# Mutating a minibinder against ribosomal protein uS17

The target is small ribosomal subunit protein uS17 from the Patescibacteria group.

Target sequence: MTTTNSSKRTDVRRSLIGTVTSNAMAKTIVVRVERMVQHPKYGKTYMVSKKYKAHDAEGKARLGDVVEIQETRPLSADKRWRYIKTITENK

Starting binder: DEEAEEEAEEAAERLLKSYKRNMKYLKNIAKMAEKAKRYEKKGKRRKGERVRKRAAKMLRVAMRQFLNEVIIILRQFKERLEELEEEEQ

Predicted structure:
Amino acid sequence: MTTTNSSKRTDVRRSLIGTVTSNAMAKTIVVRVERMVQHPKYGKTYMVSKKYKAHDAEGKARLGDVVEIQETRPLSADKRWRYIKTITENK
Amino acid sequence: DEEAEEEAEEAAERLLKSYKRNMKYLKNIAKMAEKAKRYEKKGKRRKGERVRKRAAKMLRVAMRQFLNEVIIILRQFKERLEELEEEEQ
Repeated sequence: MTTTNSSKRTDVRRSLIGTVTSNAMAKTIVVRVERMVQHPKYGKTYMVSKKYKAHDAEGKARLGDVVEIQETRPLSADKRWRYIKTITENK
Repeated sequence: DEEAEEEAEEAAERLLKSYKRNMKYLKNIAKMAEKAKRYEKKGKRRKGERVRKRAAKMLRVAMRQFLNEVIIILRQFKERLEELEEEEQ
């Protein structure tokens, strides 16, 4: 795209919801997000699973919680997400 | 007011797009369930069971994904409305 002026919202940050699989690192959680993807060429639907490192400054997320994370500017080489809130606490 | 109406229209658009995408996933999962039935009719019970279990897992993931997308869309809409109310003060 060569357009220098966009009608897109400039601060739309992507959010994901997934399950905390690790909180062993200081102020960092690992969140597993599972989602369905449709192959653009063949139309097949398949499941993908990906782990994201997210910053949890207050240490609120617990192992097994279902949490929301949101895209942010890079906090480190592979930490580009931030904990937002817990959706479902682990029972 | 007009700003709140625009936010509602954007949220509705995001919900519709999410719904359309998720319906495609459900249709493809249904095709897998039919494939499992064909294997069972051919006497391939183990293969049919494996496909059925995979389809069941895909269904759970697809439904969870749709729910999660709706939750995020509605949360962001609610937050925007709250911001607009604070701007009026």

Every structure and outcome here is a computed prediction, with no binding measurements behind it.

## Glu10Met + Tyr25Asn + Leu67Lys

The starting binder has no reliable placement on the target, so its contacts are unknown. With these mutations, the modelled interface improves greatly. Asn25 rests against target Met36, Met10 grazes target Arg9, and Lys67 finds no lasting partner. The smaller residue at 25 may fit better, though its effect is not isolated. This candidate becomes the template, the design that later candidates build on until one surpasses it.

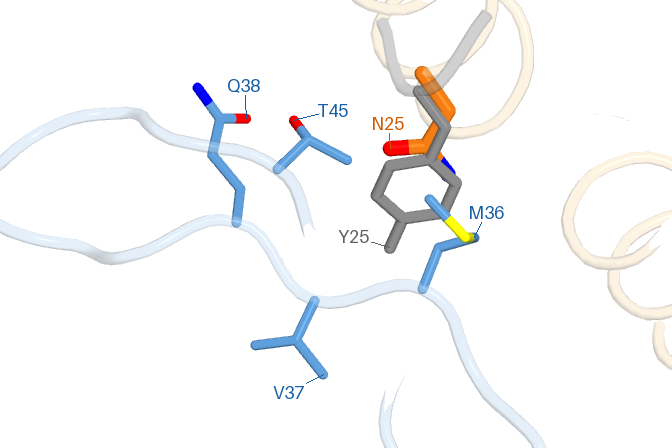
Tyr25Asn, with the old side chain in gray, the new one in orange, and target Met36, Val37, Gln38 and Thr45 in blue. In every panel, a dashed line is a polar contact in that particular model; some don't hold up in repeat predictions, and the text doesn't count them.

## Glu6Phe + Lys24Arg + Lys57Tyr + Ile71Leu

In the template, Glu6 is free, Lys24 hydrogen-bonds to target Gln38, Lys57 lies against target Met47, and Ile71 meets target Ile17 and Ile87. This candidate is expected to be a much weaker binder. Arg24 keeps its hydrogen bond and Tyr57 adds another to target Glu34, but Leu71 disengages and binder Val61 leaves target Glu34 and Arg35. The lost packing probably outweighs the gain.

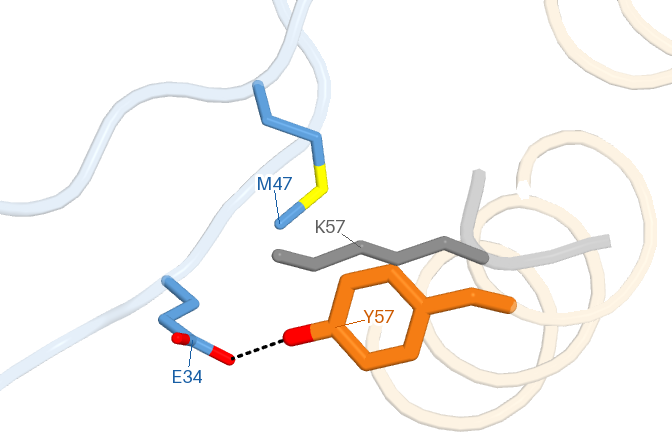
Lys57Tyr beside target Glu34 and Met47.

## Glu6Tyr + Gln76His

Binder Gln76 hydrogen-bonds to target Ser15, while Glu6 has no regular partner. The modelled interface deteriorates sharply, leaving no dependable placement. Histidine's rigid ring may be unable to reproduce glutamine's bonding geometry.

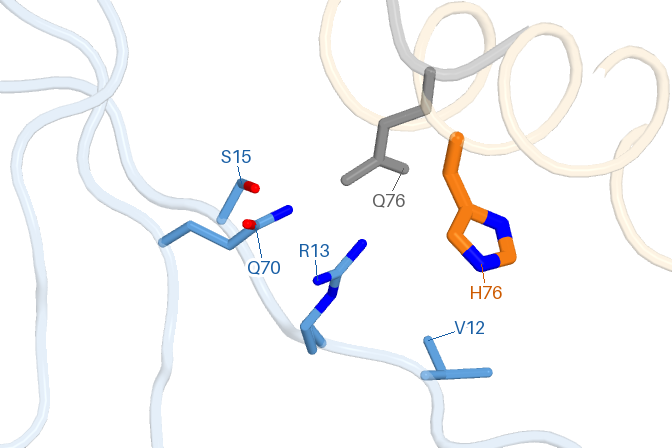
Gln76His with target Val12, Arg13, Ser15 and Gln70.

## Glu40His + Gln76Asn

Gln76, the partner of target Ser15, now changes alongside the uninvolved binder Glu40. A far weaker binder is expected, and its position is again uncertain. Asparagine keeps the amide but is one carbon shorter, so reach may matter.

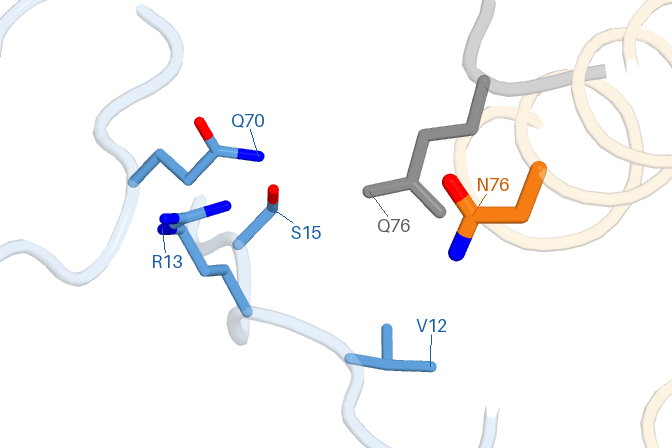
Gln76Asn near target Val12, Arg13, Ser15 and Gln70.

## Lys57Arg + Ile72Leu

On the binder's second helix, Lys57 touches target Met47 and Ile72 covers target Ser15, Leu16 and Ile17. The modelled interface deteriorates severely, with no trustworthy docking. Both swaps are conservative, but the target strand may need isoleucine's particular shape, which branches close to the backbone.

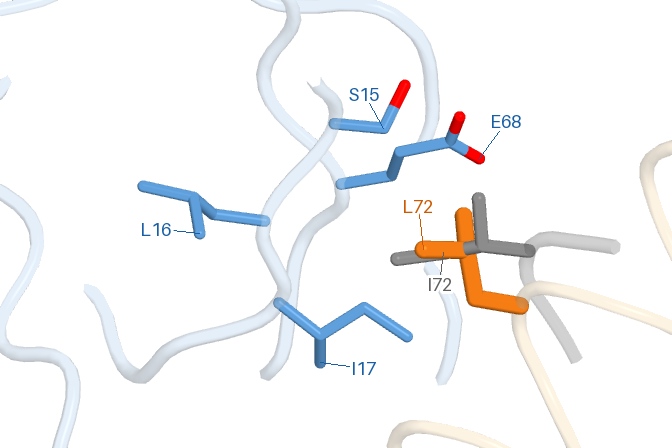
Ile72Leu with target Ser15, Leu16, Ile17 and Glu68.

## Glu7Tyr + Gln65Asn + Ile71Ala + Ile72Ala

Binder Ile71 and Ile72 share target Ile17, Gln65 engages target Arg35 and the Met36 backbone, and Glu7 is free. This candidate is expected to bind more weakly. The binder shifts: Ala71 loses contact, Ala72 only brushes target Ser15, and Asn65 bonds to the backbone of target Glu34. Alanine is probably too small to cover the hydrophobic patch, although a new salt bridge from Lys57 to target Glu34 may compensate in part.

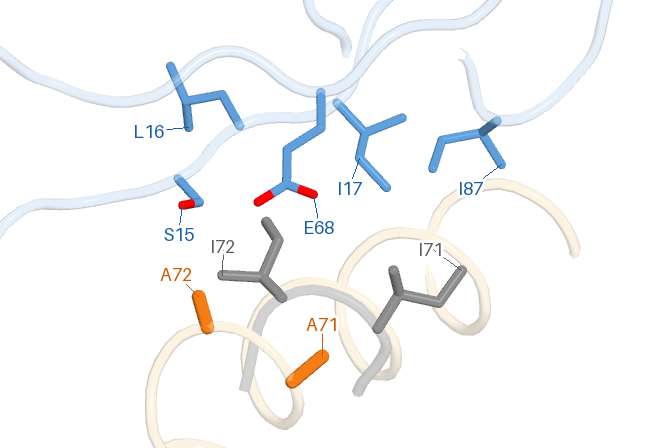
Ile71Ala and Ile72Ala with target Ser15, Leu16, Ile17, Glu68 and Ile87.

## Leu16Glu + Asn22Phe + Lys41Glu + Leu81Met

None of these binder residues consistently touches the target. The modelled interface improves, and the candidate becomes the template. The replacements make no lasting contacts either, so contacts do not explain the gain.

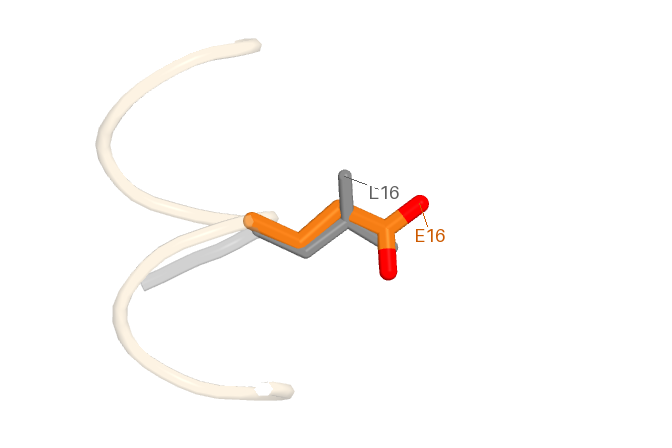
Leu16Glu, with no target residue near enough to draw.

## Met10Glu + Asn25Trp + Glu40His + Asn68Asp

Binder Asn25 sits on target Met36 and Asn68 on target Ile17, while Met10 and Glu40 are unengaged. The expected result is a much weaker binder, with no settled placement. Tryptophan may be too bulky, and aspartate may put a charge against a hydrophobic surface.

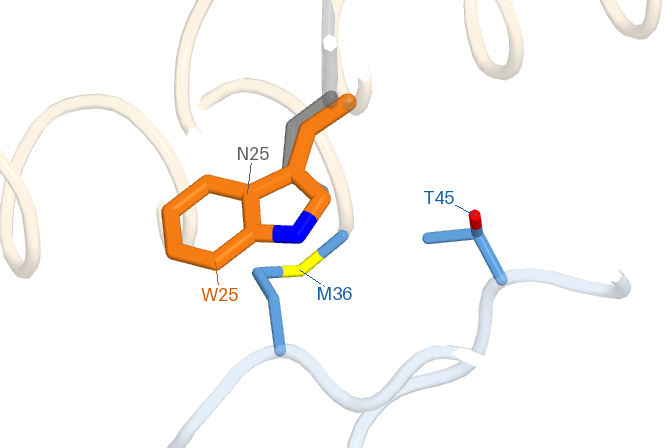
Asn25Trp beside target Met36 and Thr45.

## Lys57Ile + Met58Ile + Val61Tyr

These binder residues all meet target Met47. Met58 also reaches target Met36 and Thr45, and Val61 spans target Glu34 to Met36. The modelled interface deteriorates. Ile57 disengages, Ile58 keeps only target Met36, and Tyr61 misses target Arg35. Long, flexible chains beside a compact valine seem to fit this surface better.

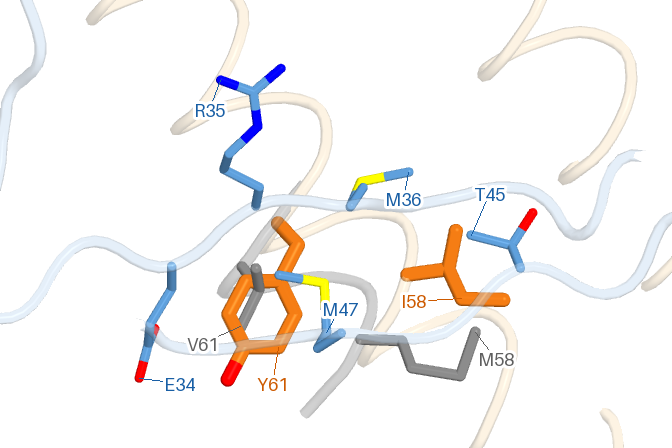
Val61Tyr and Met58Ile with target Glu34, Arg35, Met36, Thr45 and Met47.

## Glu16Leu + Phe22Asn + Lys24Arg + Asn25Ile

Binder positions 16 and 22, both out of contact, revert to their starting residues, while Lys24 and Asn25 face target Gln38 and Met36. Predicted binding is much weaker. Arg24 and Ile25 keep those partners and Ile25 adds target Thr45, but binder Met58 leaves target Met47. These modest changes hardly explain the drop; the reversions may contribute.

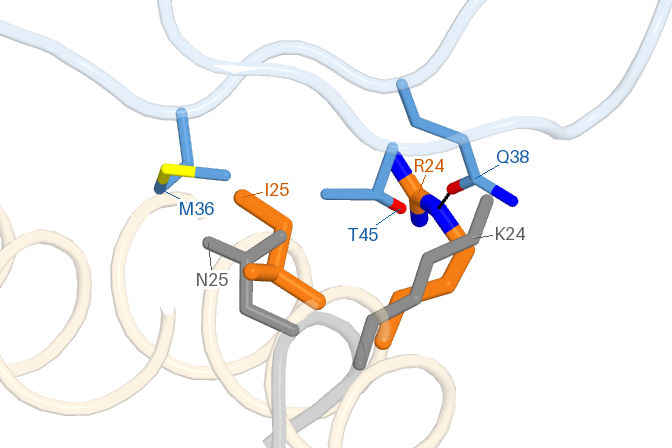
Asn25Ile and Lys24Arg with target Met36, Gln38 and Thr45.

## Glu6Gly + Glu7Leu + Met10Asn + Glu69Lys

Of these template residues, only Glu6 touches the target, at Lys8. The modelled interface deteriorates, and none of the replacements holds a contact. Glycine removes the side chain and may also loosen the first helix.

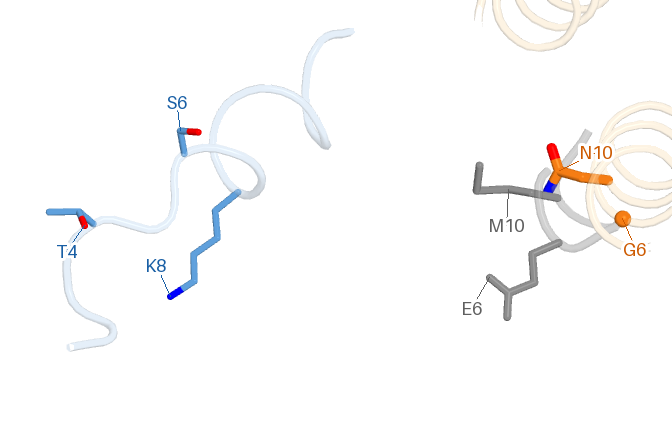
Glu6Gly and Met10Asn near target Thr4, Ser6 and Lys8.

## Ala11Glu + Glu13Asp + Arg14Glu + Lys57Pro

Binder Lys57 leans on target Met47; the others have no regular partners. A weaker binder is expected. Pro57 still meets Met47, but the binder moves and its Gln76 loses the hydrogen bond to target Ser15. Proline, which lacks a backbone amide hydrogen, may distort the second helix.

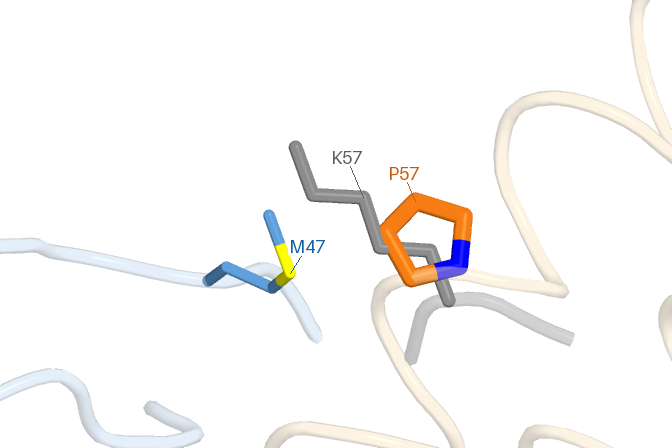
Lys57Pro beside target Met47.

## Lys24Phe + Ile72Gln

Binder Lys24 hydrogen-bonds to target Gln38, and Ile72 lies across target Ser15 to Ile17. Here the modelled interface deteriorates greatly. Phe24 touches Gln38 without the hydrogen bond, while Gln72 meets target Arg14 and bonds to the Ser15 backbone. The binder shifts, and its Ile71, Arg75 and Gln76 all lose contacts, suggesting that Ile72 helps align its neighbors.

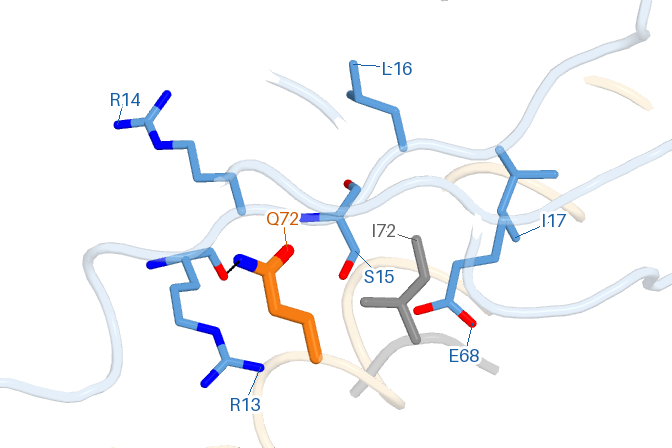
Ile72Gln with target Arg13 through Ile17 and Glu68.

## Glu7Ile + Arg80Gln

Neither Glu7 nor Arg80 of the binder has a persistent target contact. This candidate is expected to be a stronger binder and becomes the template. Both new residues nestle against target Arg9, and Gln80 hydrogen-bonds to its backbone. Binder Glu3 gains a salt bridge to Arg9, while Glu6 and Met10 reach target Thr10. Removing the positive charge at 80 and adding nonpolar surface at 7 may together accommodate this basic loop.

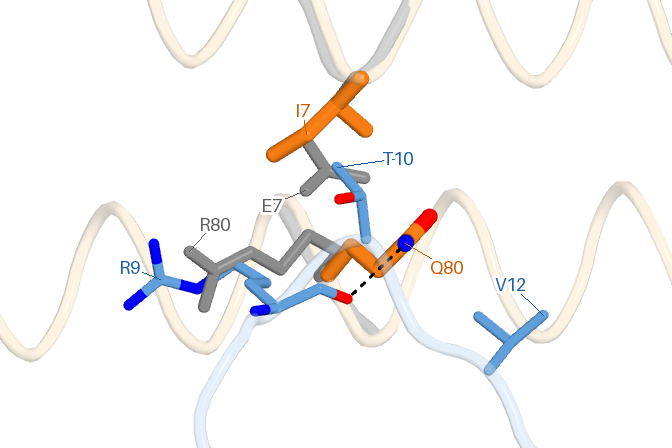
Arg80Gln and Glu7Ile with target Arg9, Thr10 and Val12.

## Glu3Tyr + Lys24Ser + Ile71Leu + Ile72His

Binder Glu3 pairs with target Arg9, Lys24 with target Gln38, and both isoleucines with target Ile17. The modelled interface deteriorates drastically, and the binder cannot be placed reliably. Disturbing several anchoring regions at once is the likely cause.

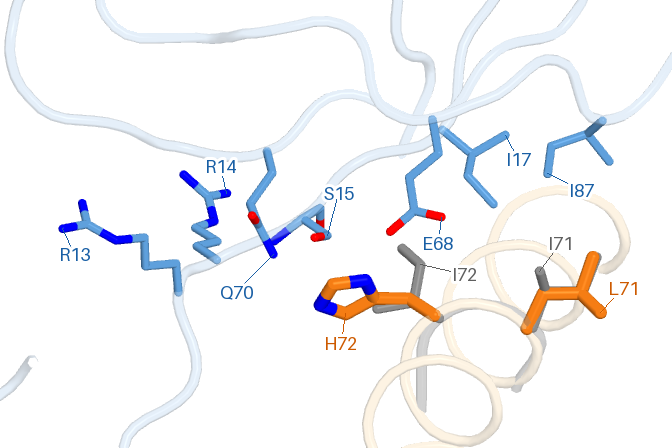
Ile72His and Ile71Leu, overlaid on the template's pose, near target Ser15, Ile17, Glu68 and Ile87.

## Gln76Leu + Leu84Tyr + Glu87Ala

Binder Gln76 touches target Val12 and hydrogen-bonds to Ser15 and the Arg13 backbone. Leu84 rests on target Arg9, with which Glu87 forms a salt bridge. This candidate is expected to be a far weaker binder. None of the replacements stays in contact, and binder Glu3, Glu6 and Ile7 also release the target loop. Leucine and alanine cannot supply the polar bonds that probably help hold it.

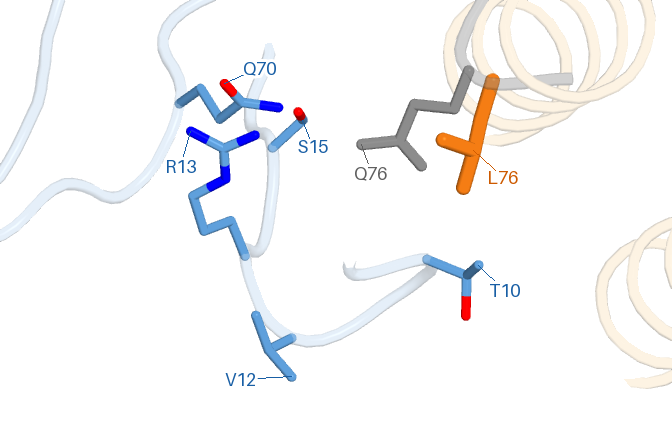
Gln76Leu with target Thr10, Val12, Arg13, Ser15 and Gln70.

## What uS17 wants from a binder

The best design overall carries Glu7Ile + Glu10Met + Leu16Glu + Asn22Phe + Tyr25Asn + Lys41Glu + Leu67Lys + Arg80Gln + Leu81Met, and is expected to be a much stronger binder than the start.

Final binder: DEEAEEIAEMAAERLEKSYKRFMKNLKNIAKMAEKAKRYEEKGKRRKGERVRKRAAKMLRVAMRQFKNEVIIILRQFKEQMEELEEEEQ

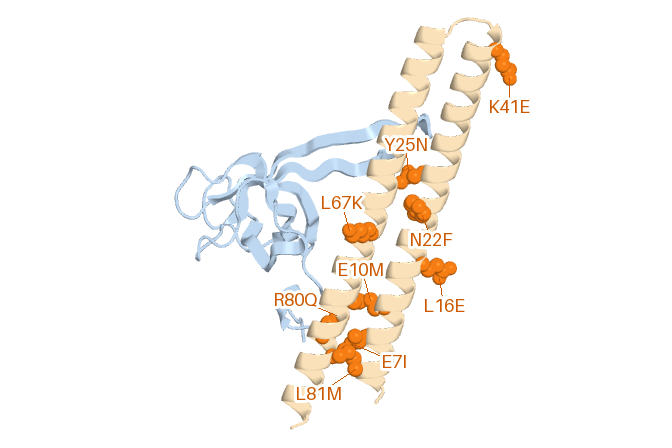
The final complex, with the target in pale blue, the binder in pale orange, and side chains that differ from the start as orange spheres.

The predictions favor a second helix closely fitted to the target's strands. Binder Ile71 and Ile72 provide branched hydrophobic chains against target Ile17, with a neutral Asn68 alongside. Flexible Lys57 and Met58 and compact Val61 cover the patch around target Met36 and Met47.

Polar partners complete the fit: binder Gln76 reaches target Ser15, Gln65 bonds to the target's Met36 backbone, and Arg64 and Arg75 pair with target Glu34 and Glu68. On the first helix, Lys24, a small Asn25 and Asn28 meet target Gln38, Met36 and Thr45. Around target Arg9, the predictions favor acidic binder residues at 3 and 87, hydrophobic ones at 7 and 84, and a neutral amide at 80.

They disfavor replacing binder Ile71, Ile72 or Gln76, even with close relatives, adding bulk at 25 or 61, and putting glycine at 6 or proline at 57. Because every candidate combines mutations, these single-position preferences remain inferences.